Target, the two-component response regulator KdpE from Bacillota (possibly a single domain of it): MKFNDLVIDLSQRSVILGGERVKLTPTEYDLLKILATNADKVITQRQLLQQVWGGHHSESESHYLRVYNSHLRKKLEEDPTRPKLIVTESGIGYRFVTPE

Starting minibinder, 93 residues: GVKKLIAYVEGEDVTVTFIKENGETFTVHLPKEFAELPPNEPMGLAFLRDNANVENEEEWKELKKIIEELAKKEGMTAHEFIKKLVEEAIKRQ

Folding the sequences together gives this model.
Amino acid sequence: MKFNDLVIDLSQRSVILGGERVKLTPTEYDLLKILATNADKVITQRQLLQQVWGGHHSESESHYLRVYNSHLRKKLEEDPTRPKLIVTESGIGYRFVTPE
Amino acid sequence: GVKKLIAYVEGEDVTVTFIKENGETFTVHLPKEFAELPPNEPMGLAFLRDNANVENEEEWKELKKIIEELAKKEGMTAHEFIKKLVEEAIKRQ
């Protein structure tokens, strides 16, 4: 998968940004993969929790998503405080935005 | 076994260091927000693995066993035990 200078290699489970490898933890990679394979679509908190960790989850566990998305943003966004790639849809979930 | 356990705040993070009897260490570098995560053993263990300085599955299995054994002595799950250490480190700051 390729989005401008971001490359996600599904077979090697690796990420390259601007030609340099970005080290993601297993959970960070799984989260990014789900978001990127559903690019430009809002994925709900419940769907993300289920797809990353399986089973049924309550809203109390959405805090894990906030922390993991914060970690992804620090590694992938030019400015993690003003994300352009991984966007929060407040009260709903998250969306991976394809670059123009 | 573990010889010594150290937890301290460093900026916005809490570093938990496990010093083995042979002097080798495991380190888990956790954001303070970890203390706010609801205890959940599968998700908590995954979070700990993601933030530990382990290089492979065998090192993770060793660290996981150490944490679980220490937690069992305190009547807690691994997540609850590390959460308590993080909370105590934050209070000491």
């Amino acid at each position: 998968m390729k989005f401008n200078d971001l490359v996600i290699d599904l077979s090697q489970r690796s990420v390259i940004l601007g030609g340099e490898r970005v080290k993601l933890t297993p959970t960070e990679y799984d989260l990014l993969k789900i978001l990127a394979t559903n690019a430009d679509k809002v994925i709900t908190q419940r769907q993300l929790l289920q797809q990353v960790w399986g089973g049924h989850h309550s809203e109390s566990e959405s805090h894990y998503l906030r922390v993991y998305n914060s970690h992804l943003r620090k590694k992938l966004e030019e400015d993690p405080t003003r994300p352009k790639l991984i966007v929060t849809e407040s009260g709903i979930g998250y969306r991976f935005v394809t670059p123009e | 076994g573990v010889k010594k356990l150290i937890a301290y705040v460093e900026g916005e993070d809490v570093t938990v260091t496990f010093i083995k009897e042979n002097g080798e260490t495991f380190t888990v570098h956790l954001p303070k927000e970890f203390a706010e995560l609801p205890p959940n053993e599968p998700m908590g263990l995954a979070f700990l693995r993601d933030n530990a300085n382990v290089e492979n599955e065998e090192e993770w299995k060793e660290l996981k066993k150490i944490i679980e054994e220490l937690a069992k002595k305190e009547g807690m799950t691994a997540h609850e035990f590390i959460k308590k250490l993080v909370e105590e480190a934050i209070k000491r700051q």

The site was a largely helical face of KdpE, running from T25, T27, E28 and D30 past V52, W53 and H57 to the stretch from S60 to H71. At the start, the binder's L37, P38 and N40 formed a loop over target Y64, while its second helix presented M43, F47 and D50. All structures here were modeled, and every verdict on binding is a prediction drawn from those models, not a measurement.

The first mutant, L37V, shortened a loop leucine that rested on target H63 and Y64. The variant looked like a worse binder than the incumbent, the starting design, in the prediction. It had no reliable placement on the target, so the cause is uncertain, but valine may have been too short to reach those rings.

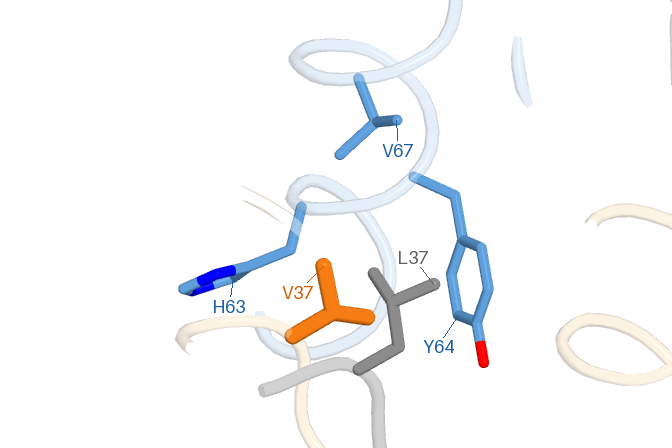
L37V beside target H63, Y64 and V67, with the old side chain in gray, the new one in orange and the target's residues in blue. These views use one predicted model apiece and draw its polar contacts as dashes; the description keeps to bonds found in a majority of the models.

E36S replaced a glutamate in the first helix that only grazed target H63. Carrying it, the binder was predicted to be about as strong as the incumbent, which stayed. Serine also grazed H63, suggesting that the glutamate had contributed little.

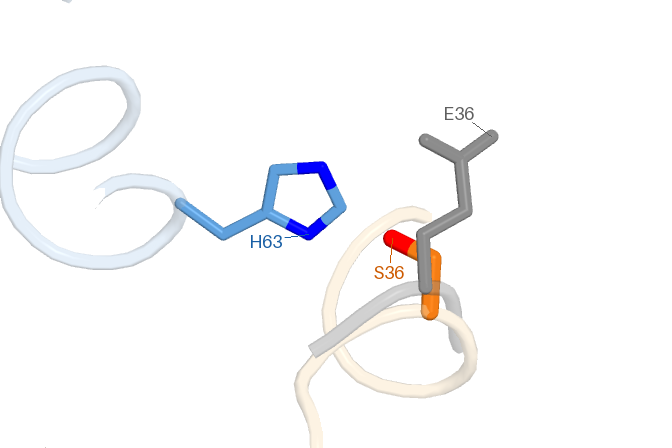
E36S beside target H63.

E33R reversed the charge of another first-helix residue, one that brushed target V67. The mutation was predicted to be detrimental to binding. No dependable complex emerged, and so faint an original contact does not explain why.

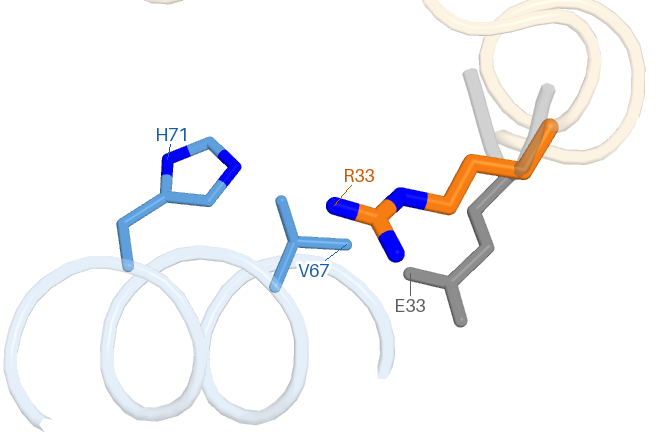
E33R with target V67 and H71.

M43I altered a methionine nestled among target W53, H57, E61 and Y64. The variant was modeled as a worse binder than the incumbent, and its position on the target was uncertain. A flexible, unbranched chain probably fitted between these residues better than the shorter, β-branched isoleucine.

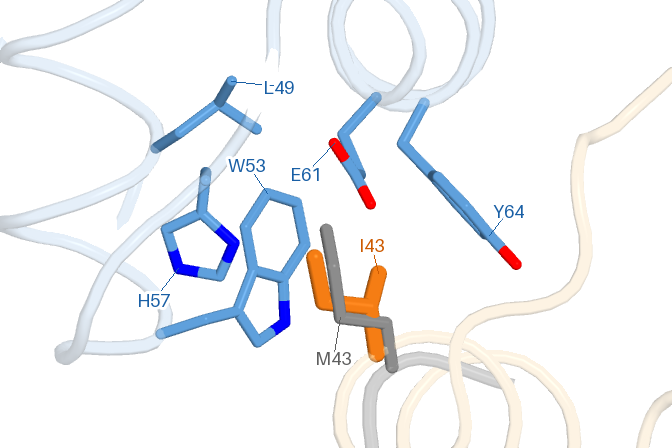
M43I among target L49, W53, H57, E61 and Y64.

D50P removed an aspartate that hydrogen-bonded to target T25, T27 and Y68. With it, the binder was expected to be weaker than the incumbent. The model settled on no clear binding arrangement. Proline has no carboxylate to accept those bonds, and it may also have distorted the second helix.

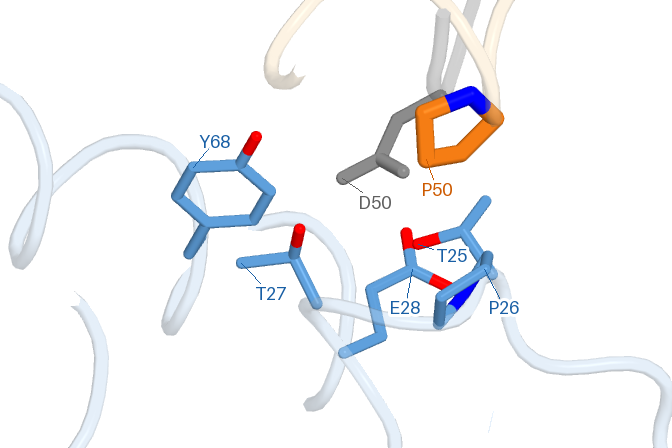
D50P, overlaid on the earlier design's pose, near target T25, P26, T27, E28 and Y68.

The next mutant combined E33S, F47Y and D50N. E33 had brushed target V67, F47 had lain against V67, Y68 and H71, and D50 had engaged the threonines and Y68. Together the mutations were predicted to be highly detrimental, and the binder could not be placed with confidence. An added hydroxyl at a greasy contact or the loss of the charge at 50 could each have hurt, but their effects cannot be separated.

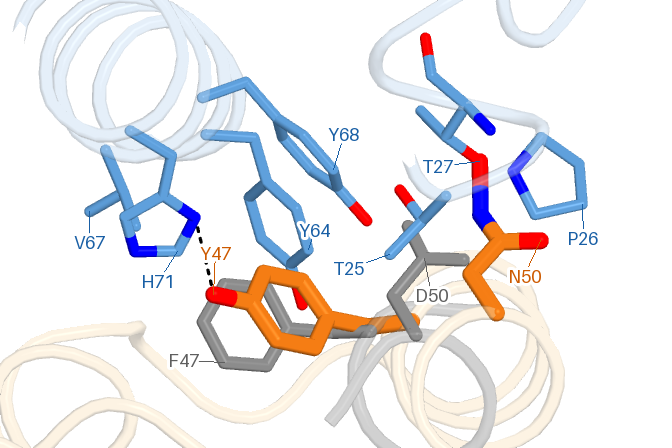
D50N and F47Y with target T25, P26, T27, Y64, V67, Y68 and H71.

E36D kept the charge but shortened the side chain skimming target H63. The variant looked neither better nor worse than the incumbent in the model and was not kept. A backbone hydrogen bond to H63 appeared, to no evident benefit.

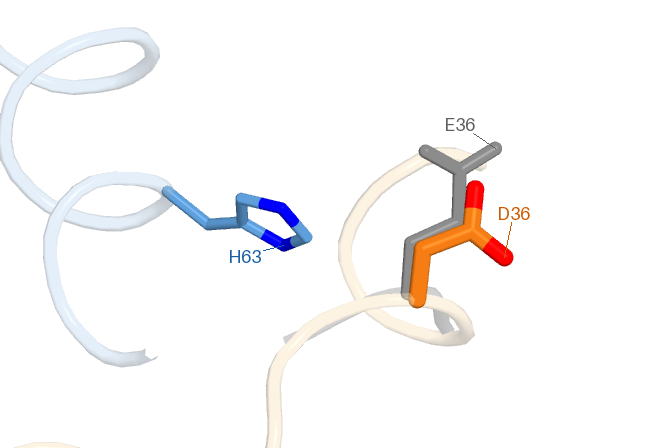
E36D next to target H63.

A46R lengthened a second-helix alanine that made only glancing contact with target T27, W53 and Y68. Carrying it, the binder was predicted to be stronger, and it became the incumbent. The arginine lay along T27 and W53, formed a salt bridge with target D30, and hydrogen-bonded to T27 and the backbone of V52. Binder D50 lost its bond to T25, but reaching polar partners beyond alanine's range apparently outweighed that.

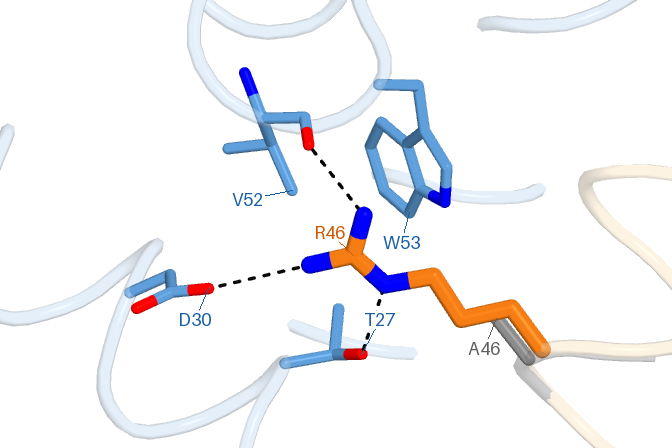
A46R with target T27, D30, V52 and W53.

R46F put an aromatic ring in place of that arginine and its links to target T27, D30, V52 and W53. The mutation was predicted to be severely detrimental to binding. Phenylalanine retained only the contact with W53, and binder P38 no longer packed against Y64. Bulk alone seemed a poor substitute for charge and hydrogen bonds.

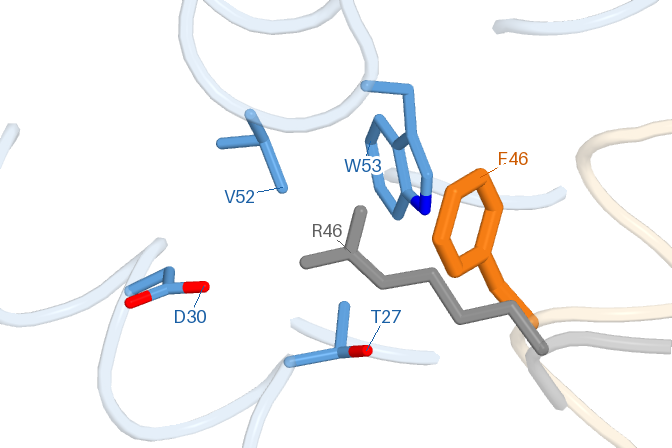
R46F with target T27, D30, V52 and W53.

N51Y, on the incumbent carrying R46, changed a second-helix asparagine with no consistent target contact. The variant looked like a far better binder in the prediction and took over as incumbent. The tyrosine settled against target T25, E28, Y68 and H71 and hydrogen-bonded to E28. Binder E33 also gained a hydrogen bond to H71 and D50 regained T25, although L37 left H63. The ring probably covered unused surface while its hydroxyl satisfied the acid at the edge.

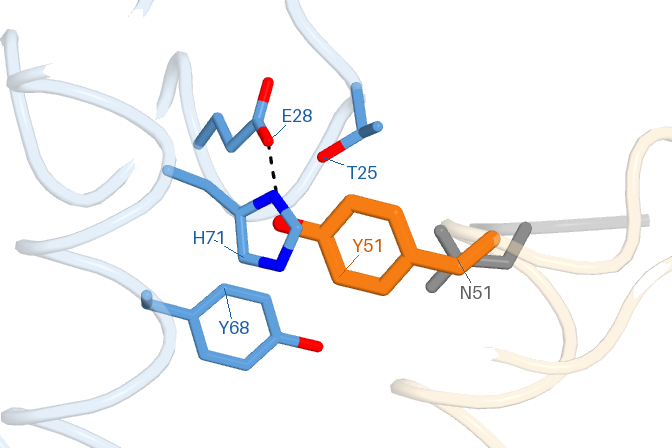
N51Y among target T25, E28, Y68 and H71.

Y51M exchanged that ring, set against target T25, E28, Y68 and H71, for a flexible hydrophobic chain. With methionine, the binder was expected to be weaker than the incumbent. The side chain touched only H71, and binder E33 lost its hold on that histidine. The site appeared to reward tyrosine's broad face and polar tip over simple hydrophobicity.

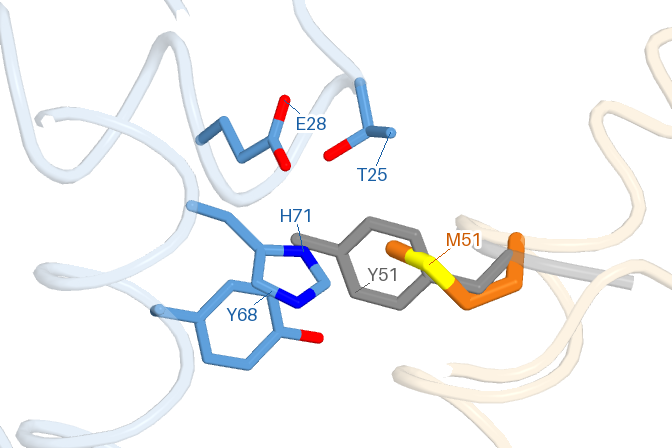
Y51M among target T25, E28, Y68 and H71.

E36N, N40S and R46K came together. E36 had skimmed target H63, N40 had bonded to E61 and leaned on Y64, and R46 had bridged to D30 while bonding to T27 and V52. The set was predicted to be strongly detrimental. N36 and S40 preserved the earlier contacts, whereas lysine kept only W53 despite its positive charge. That makes the loss of arginine's forked guanidinium the likeliest cause, though R46K was not tested alone.

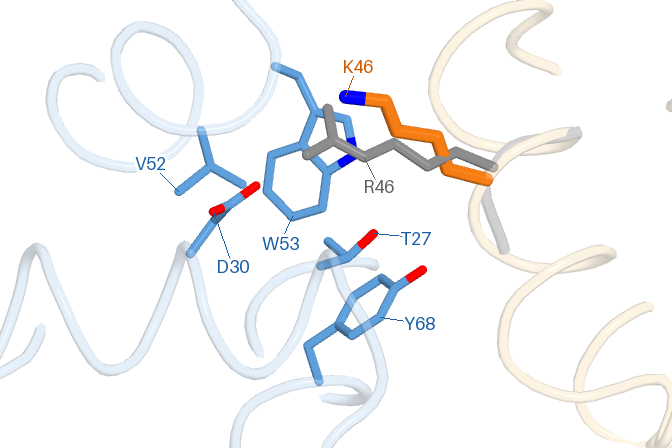
R46K with target T27, D30, V52, W53 and Y68.

Another mutant carried M43H, R46W and H79F. M43 had sat against target W53, E61 and Y64, R46 had held its polar network, and H79, in the fourth helix, had hydrogen-bonded to Y64. This variant was modeled as a far worse binder than the incumbent. H43 kept methionine's neighbors, but W46 contacted only W53, F79 merely brushed Y64, and binder N40 switched its bond from E61 to S60. The lost polar interactions probably mattered, but no single mutation can be blamed.

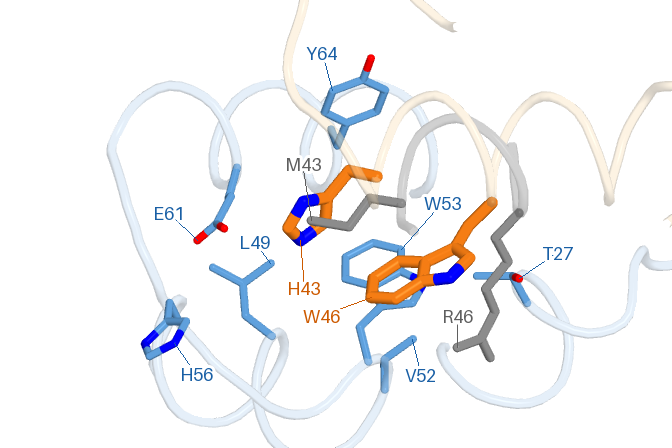
M43H and R46W with target T27, L49, V52, W53, H56, E61 and Y64.

E36S was then tried on the incumbent carrying R46 and Y51, where the glutamate still only grazed target H63. The binder was predicted to be essentially unchanged in strength, and the incumbent stayed. This time serine packed against H63 and hydrogen-bonded to it, but a bond at the exposed rim may gain little over one to water.

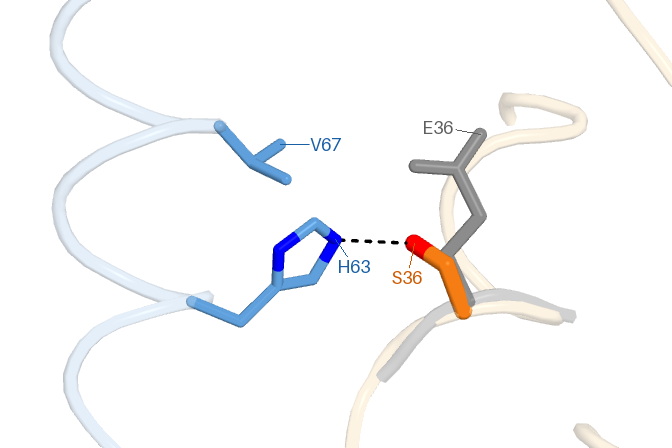
E36S near target H63 and V67.

The next mutant joined E36S, at that same light H63 contact, to V28I in the binder's third strand and K61Q in its third helix, neither of which steadily touched the target. The combination was predicted to be beneficial and became the incumbent. S36 again bonded to H63 and binder P31 came to rest on target H71, while I28 and Q61 stayed out of the interface. Since E36S alone had been neutral, the other mutations may have helped through the binder's own fold, but the contacts do not establish this.

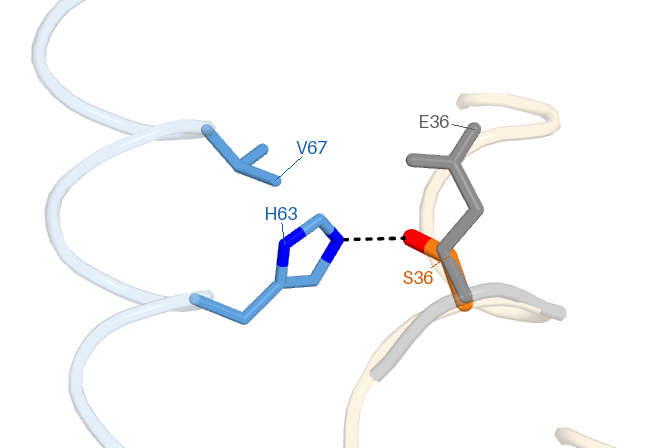
E36S, from the combined mutant, near target H63 and V67.

D50Y replaced the aspartate that bonded to target T25, T27 and Y68 and now also to the backbone of T27. The variant looked like a far worse binder than the incumbent in the prediction, with no trustworthy docked structure. A large neutral ring probably could neither fit this polar niche nor replace the carboxylate.

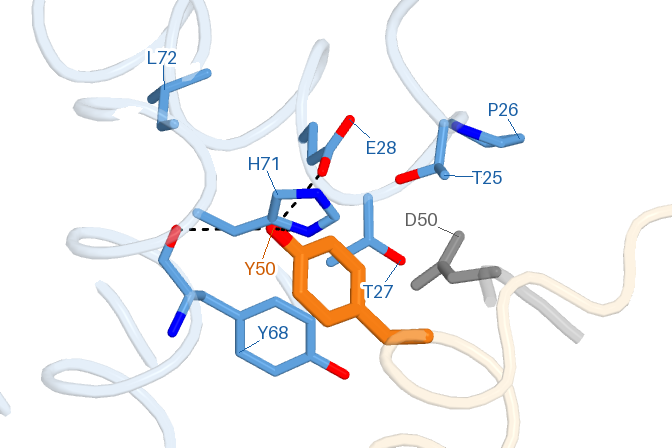
D50Y with target T25, P26, T27, E28, Y68, H71 and L72.

The best design carried V28I, E36S, A46R, N51Y and K61Q, and was predicted to bind far better than the start, with a confidently modeled interface.

Final sequence: GVKKLIAYVEGEDVTVTFIKENGETFTIHLPKEFASLPPNEPMGLRFLRDYANVENEEEWQELKKIIEELAKKEGMTAHEFIKKLVEEAIKRQ

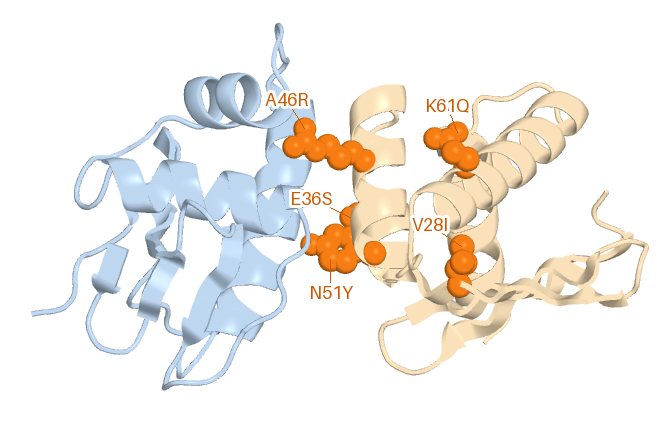
The final complex, with the target in pale blue, the binder in pale orange and the side chains that differ from the start as orange spheres.

For this target, the predictions favored a binder whose second helix carries most of the interface. They preferred arginine at 46 to reach target D30, T27 and the V52 backbone, aspartate at 50 to accept bonds from T25, T27 and Y68, and tyrosine at 51 to cover Y68 and H71 while bonding to E28. Around target Y64 and V67 they favored keeping L37 and M43 over β-branched replacements. F47 was changed only in combination and P38 never, so their value rests on their modeled packing. Position 36 tolerated glutamate, aspartate or serine, whereas arginine at 33 fared poorly. Above all, the predictions argued against trading the polar contacts at 46 and 50 for aromatic bulk.